Mutating a minibinder against a DUF5830 family protein

The binder covers a patch of helices, loops and strand on a DUF5830 family protein from Halocatena marina, where hydrophobic side chains lie among acidic and basic ones.

Target: MSDDPIEIGVQLLERLEHAELSLAETIDRLETITTHPATTRAILETAQARGIIERDGATVKPVGGRFLQFQSEVITKDGDFTCRRCGSQLSTGYFMRLEAGEHGPFGSTCIRKVTGRE

Starting binder: DRLEDFKKYFAKLYKEFKKKYGDAAEPYKEEYDKAVKKLEKDPDNDIAWDYALIVPEHMARRLAKN

Predicted starting complex, target first:
Amino acid sequence: MSDDPIEIGVQLLERLEHAELSLAETIDRLETITTHPATTRAILETAQARGIIERDGATVKPVGGRFLQFQSEVITKDGDFTCRRCGSQLSTGYFMRLEAGEHGPFGSTCIRKVTGRE
Amino acid sequence: DRLEDFKKYFAKLYKEFKKKYGDAAEPYKEEYDKAVKKLEKDPDNDIAWDYALIVPEHMARRLAKN
Repeated sequence: MSDDPIEIGVQLLERLEHAELSLAETIDRLETITTHPATTRAILETAQARGIIERDGATVKPVGGRFLQFQSEVITKDGDFTCRRCGSQLSTGYFMRLEAGEHGPFGSTCIRKVTGRE
Repeated sequence: DRLEDFKKYFAKLYKEFKKKYGDAAEPYKEEYDKAVKKLEKDPDNDIAWDYALIVPEHMARRLAKN
């Protein structure tokens, strides 16, 4: 069972609703998966090769169109969590159910920001 | 010279980053070294530049998040 950061990253990018992201915004989302720049490069190279993103200079354009379905692909769990994006303590964690594995926890605001639902 | 400016920018960020993160900074230096090696051979390669910029962007964002 793979918690492959490259596959999780590619699948995250596939679910984004943004029309475009700066490199900084893209890295903000990918930092929820990895802090290693070689892994970030591998995610972006793989996503581009698969047609999930397009690049226009430093701009990243998600073109996957498989937006995260919050009713069926977001799992909530009660407990004591730390948001992977902002580091806040949470009593309810939100997790993305990706084919490559669960990705989270996030606060409710951060999961919407990451995916572009907001 | 764009490559010279990039090297100066990385050096500034890396000094602070290494101080804060210690050995965890090494993957950033390794990726930087690979990017510079490619750009020294092919400084007009826009794709190589796009990927090189990932390194300082990661570093700057992590330093800013504290």

The 66-residue binder meets this patch with its second and third helices. Every structure and binding outcome here comes from computation rather than experiment. Each variant is made from the current lead, initially the starting binder, and compared with it.

1. With R62Y, predicted affinity worsens sharply. Binder Arg62, on helix 3, rests against target Thr35, whereas the variant cannot be placed reliably on the target. A rigid aromatic ring may fit beside this loop less easily than a flexible arginine.

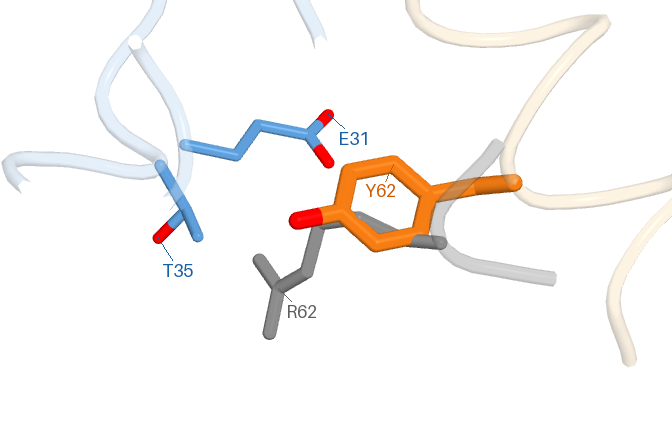
R62Y near target Glu31 and Thr35, with the old side chain in gray, the new one in orange and target residues in blue. Throughout, dashed lines are the polar contacts of just the one model drawn; some don't hold up in repeat predictions, and the text doesn't count them.

2. The computed binding call for K20R/R61H is a gain, and both mutations enter the lead. On helix 3, binder His61 replaces arginine's salt bridges to target Asp28 and Glu31 with hydrogen bonds, still touching target Ile27. Binder position 20, on helix 1, makes no lasting contact either way. Histidine is the likelier cause, but neither mutation is tested alone.

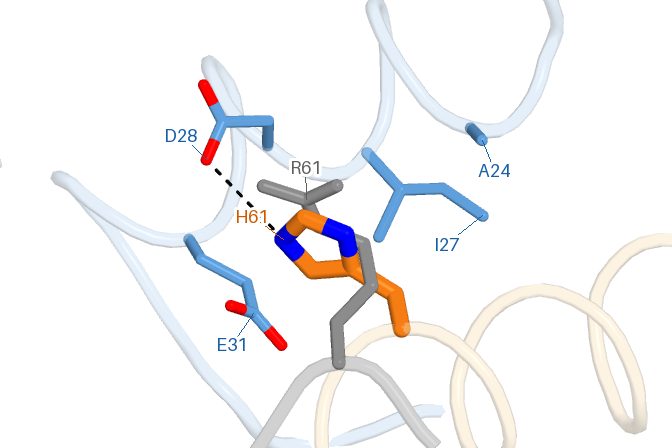
R61H beside target Ile27, Asp28 and Glu31.

3. D50Q/H58Q leaves the modelled complex about as stable, so the lead stands. Both sites are on helix 3. Binder Gln50 keeps its contacts with target Arg55 but loses the hydrogen bond to the target Gly57 backbone. Binder Gln58 still touches target Ile27 and Thr40, and hydrogen-bonds to Thr40 instead of target Glu31, perhaps an even trade.

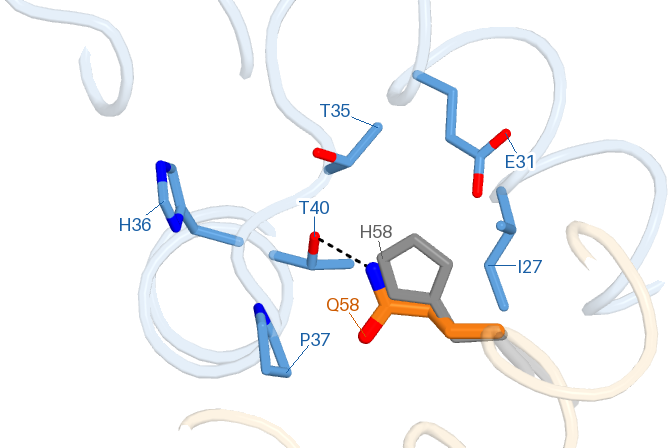
H58Q among target Ile27, Glu31, Pro37 and Thr40.

4. Carrying E31S/E57L, the predicted complex appears far less stable than the current lead. Binder Glu31, on helix 2, lies against target Pro37 and Ala38 and forms a salt bridge with target Arg41. Binder Glu57, on helix 3, touches target Leu23 and Ile27. The variant has no dependable binding arrangement, and either mutation could be responsible.

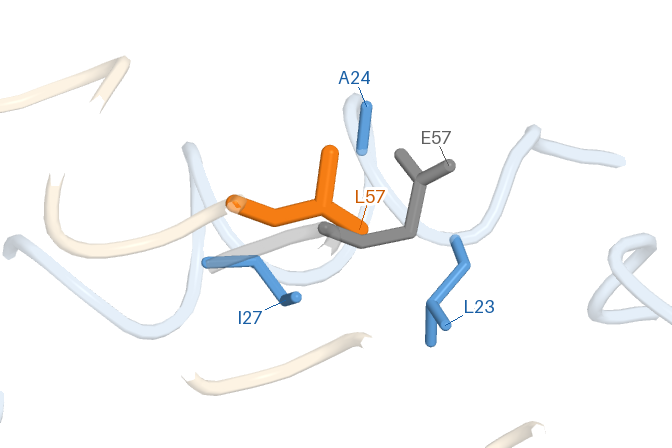
E57L beside target Leu23, Ala24 and Ile27.

5. The predicted effect of D50Q alone is neutral, and it is not kept. As in variant 3, binder Gln50 touches target Arg55 and bonds to it through its own backbone, but loses the bond to target Gly57. This suggests that H58Q was also roughly neutral.

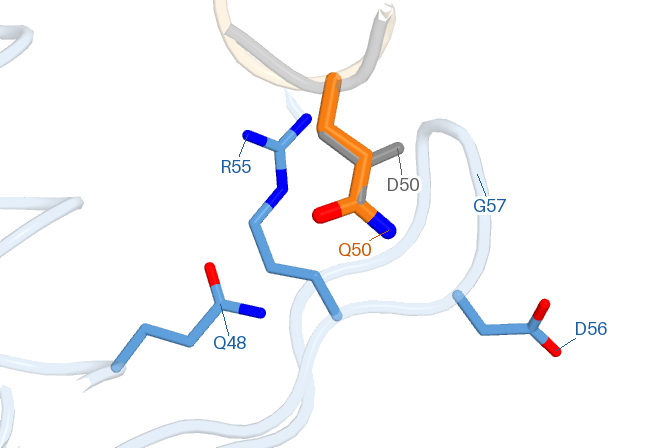
D50Q near target Arg55, Asp56 and Gly57.

6. With Y28L, expected affinity falls steeply, and the model finds no convincing placement. Binder Tyr28, on helix 2, sits against target Pro37 and hydrogen-bonds to the backbone of target Thr35. Leucine has neither the ring nor the hydroxyl, which probably anchor the binder to this loop.

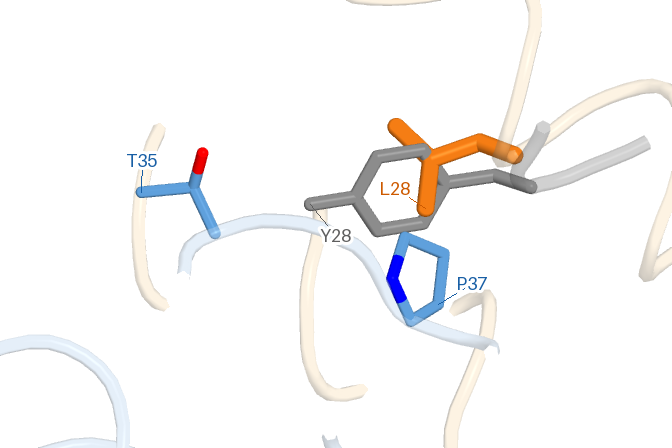
Y28L beside target Thr35 and Pro37.

7. The computed call for Y28R/E31Q is a large loss, with no reliable docking. The pair removes the binder's ring from target Pro37 and its negative charge from target Arg41, while adding a positive charge nearby. Their separate costs are unknown.

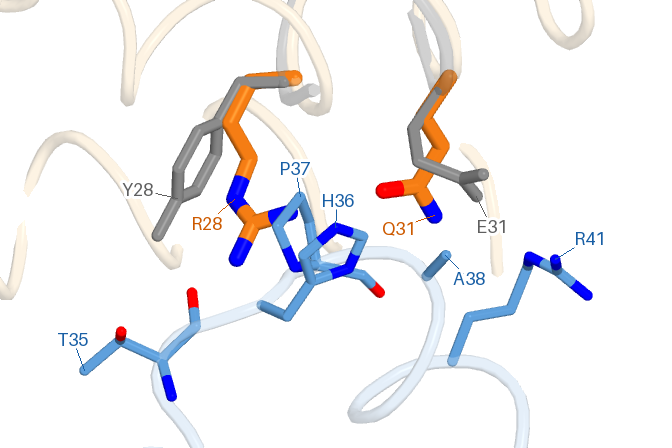
Y28R/E31Q laid onto the earlier design's pose, near target Thr35, Pro37 and Arg41.

8. H58R strongly destabilizes the modelled complex. Binder Arg58 forms salt bridges with target Asp28 and Glu31, but gives up histidine's contacts with target Thr35 and Thr40. Binder Ile54 also loses target Leu44. Since glutamine kept the Thr40 contact and seemed tolerated, fitting this spot appears to matter more than pairing charges.

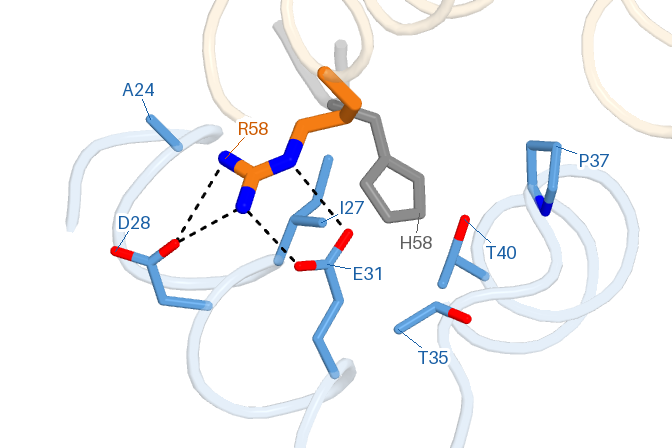
H58R among target Ile27, Asp28, Glu31, Thr35 and Thr40.

9. Carrying Y51N, the predicted complex appears more stable, and this variant becomes the lead. On helix 3, binder Tyr51 touched target Glu45 and hydrogen-bonded to target Gln48. Asn51 bonds directly to Glu45 instead. A small amide may suit this charged stretch of target helix better than a bulky ring.

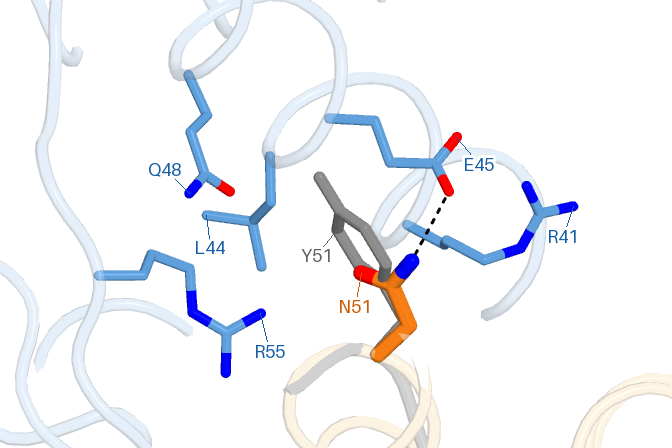
Y51N near target Arg41, Glu45 and Gln48.

10. The computed effect of D50E is neutral, leaving the lead unchanged. Binder Glu50 keeps the hydrogen bonds to target Arg55 and Gly57 and now leans on both. Its longer side chain also brings negative charge close to target Asp56, which may cancel the benefit.

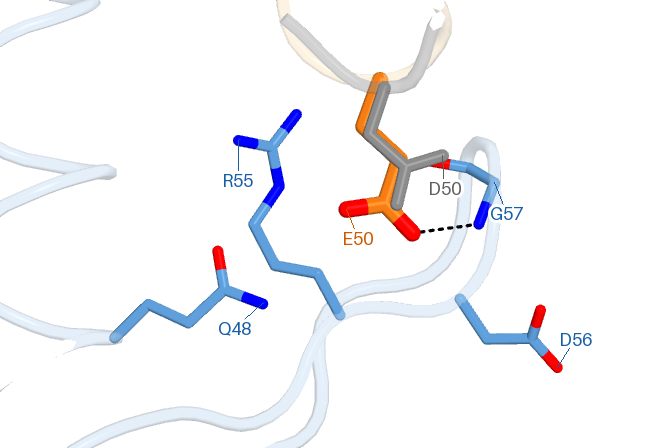
D50E beside target Arg55, Asp56 and Gly57.

11. With E31K/R62N, predicted affinity drops heavily, and no trustworthy complex emerges. Lysine puts a positive charge where the binder paired with target Arg41, while asparagine shortens the side chain that reached target Thr35. Repulsion is plausible, but the pair does not isolate it.

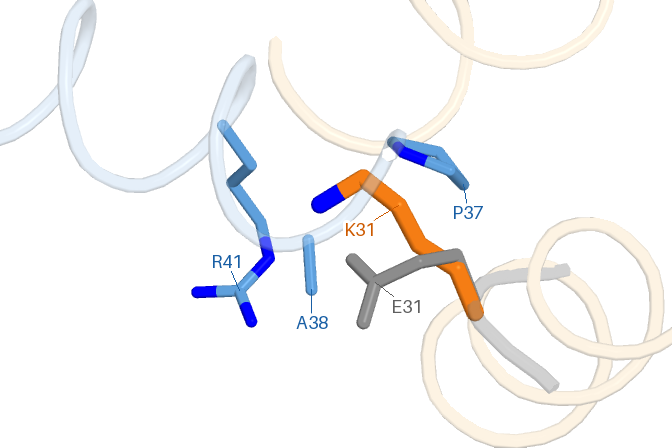
E31K laid onto the earlier design's pose, near target Pro37, Ala38 and Arg41.

12. The modelled binding call for E31D is a large loss. Binder Asp31 retains the salt bridge to target Arg41 but, being one carbon shorter, no longer touches target Pro37 or Ala38. Charge alone is apparently not enough here.

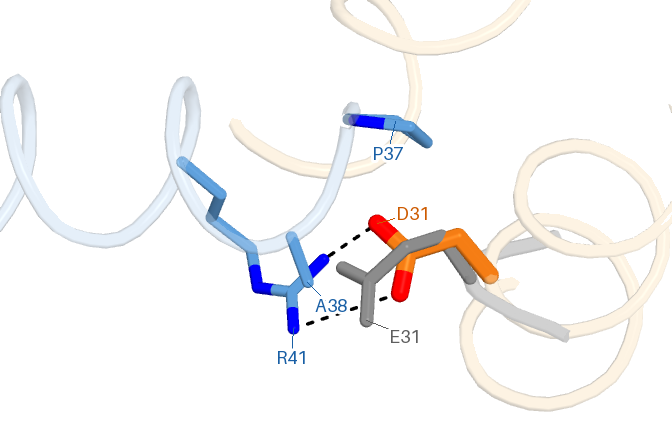
E31D beside target Pro37, Ala38 and Arg41.

13. E57W greatly destabilizes the predicted complex. Binder Trp57 keeps contact with target Ala24 and Ile27 but loses Leu23, and binder Asp50 loses its hydrogen bonds to target Arg55 and Gly57. The large ring may shift helix 3 away from that edge of the site.

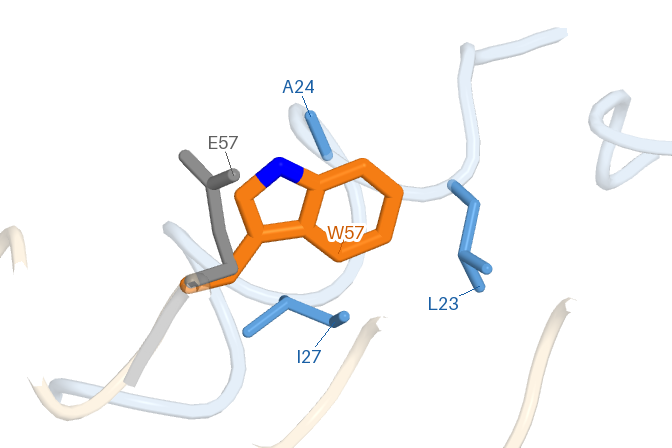
E57W near target Leu23, Ala24 and Ile27, with the old binder laid onto the new pose.

14. Carrying E31A, the computed complex appears less stable than the current lead. Binder Ala31 touches target Arg41 but forms no salt bridge and, like aspartate, misses target Pro37 and Ala38. Both results suggest that glutamate's reach matters, although the contacts do not explain why alanine costs less.

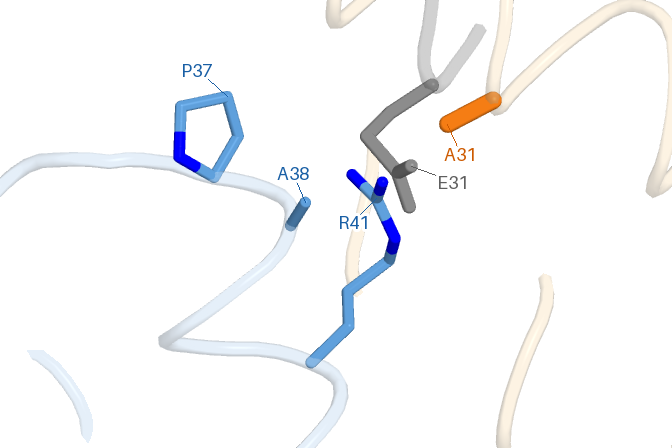
E31A beside target Pro37, Ala38 and Arg41.

15. The predicted effect of D50Q, now alongside binder Asn51, is strongly positive, and it joins the lead. In place of aspartate's bonds to target Arg55 and Gly57, Gln50 lies against target Leu23 and Arg55 and hydrogen-bonds to Arg55 and the target Thr59 backbone. Binder Ile47 and Asn51 also engage Arg55. The same mutation was neutral beside Tyr51, so the smaller neighbor may allow this arrangement.

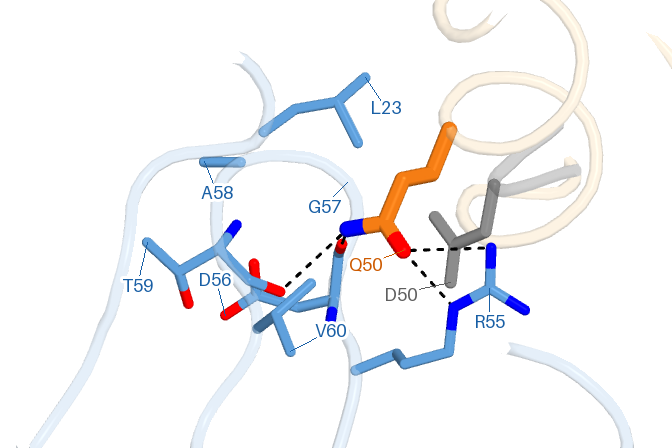
D50Q among target Leu23, Arg55 and Thr59.

16. With H61L, expected affinity worsens markedly. Binder Leu61 touches target Ile27 and Asp28 but cannot make histidine's hydrogen bonds to target Asp28 and Glu31. These acids seem to need a polar partner, as both arginine and histidine were.

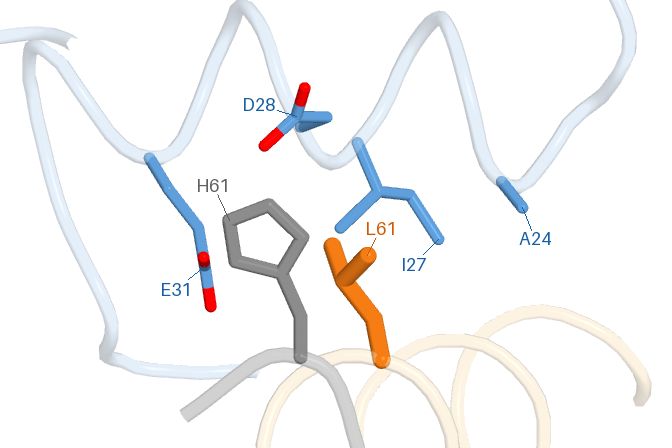
H61L beside target Ile27, Asp28 and Glu31.

17. The computed call for Q50R/I54Y is a large loss, and the binder's placement becomes uncertain. Binder Ile54, on helix 3, nestles among target Pro37, Thr40, Arg41 and Leu44, where tyrosine may be too big. Binder Arg50 would also bring like charge toward target Arg55. Either could explain the result.

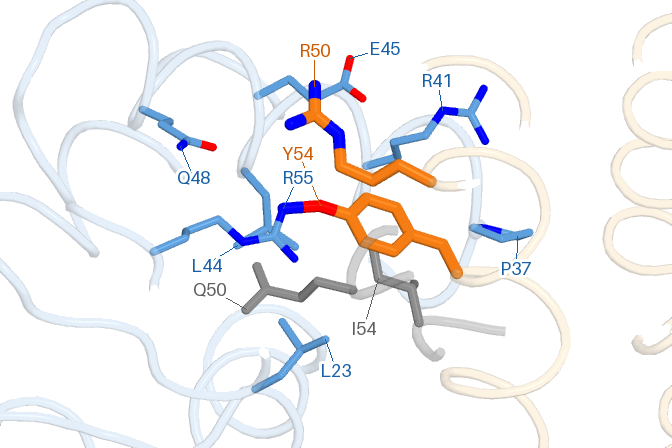
Q50R/I54Y near target Leu23, Pro37, Leu44 and Arg55.

18. Y21M/I47S destabilizes the modelled complex. On helix 3, binder Ser47 loses isoleucine's contact with target Arg55, and binder Gln50 slips off target Leu23. Binder position 21, on helix 1, has no persistent target contact but could affect the fold, so the loss cannot be assigned to I47S alone.

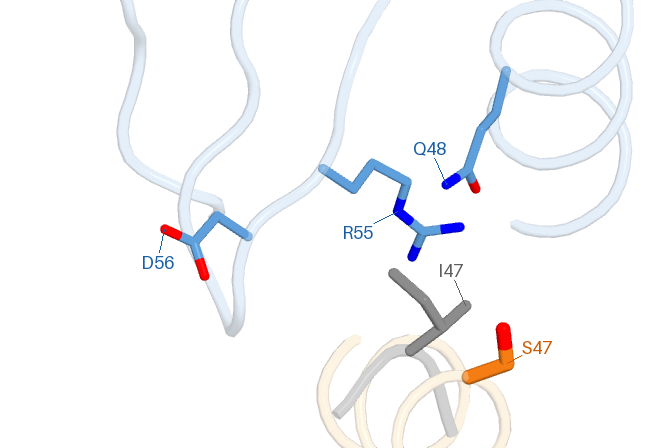
I47S near target Gln48, Arg55 and Asp56.

The best design overall is variant 15, carrying K20R/D50Q/Y51N/R61H. Its interface is modelled with confidence, and it is predicted to bind far better than the starting binder.

Final binder: DRLEDFKKYFAKLYKEFKKRYGDAAEPYKEEYDKAVKKLEKDPDNDIAWQNALIVPEHMAHRLAKN

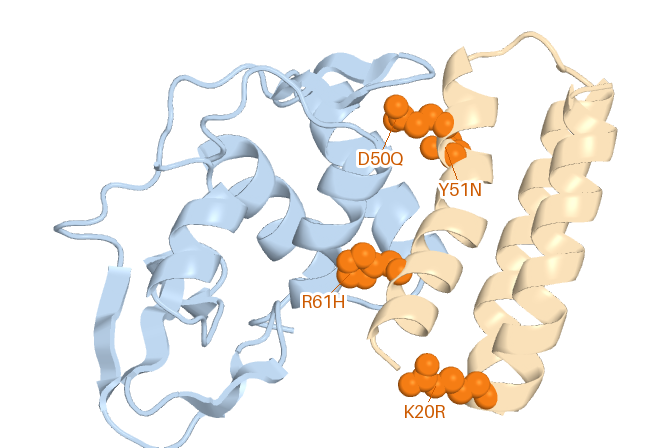
The final complex, with the target in pale blue, the binder in pale orange and side chains that differ from the start as orange spheres.

On helix 2, the predictions favor tyrosine at binder position 28 and a full-length glutamate at 31, together holding the target loop around Pro37 and pairing with target Arg41. On helix 3, they favor neutral amides at 50 and 51, which together bond to target Glu45, Arg55 and Thr59. Binder position 58 suits a medium-sized polar residue against target Thr40, and 61 a hydrogen-bonding one, such as histidine, facing target Asp28 and Glu31. Binder Glu57 and Arg62 are best retained, as are Ile47 and Ile54, though those two were changed only in pairs.

The predictions disfavor leucine at binder position 28 or 61, shorter side chains at 31, bulky aromatics at 57 or 62, and arginine at 58, where new salt bridges do not appear to make up for lost fit.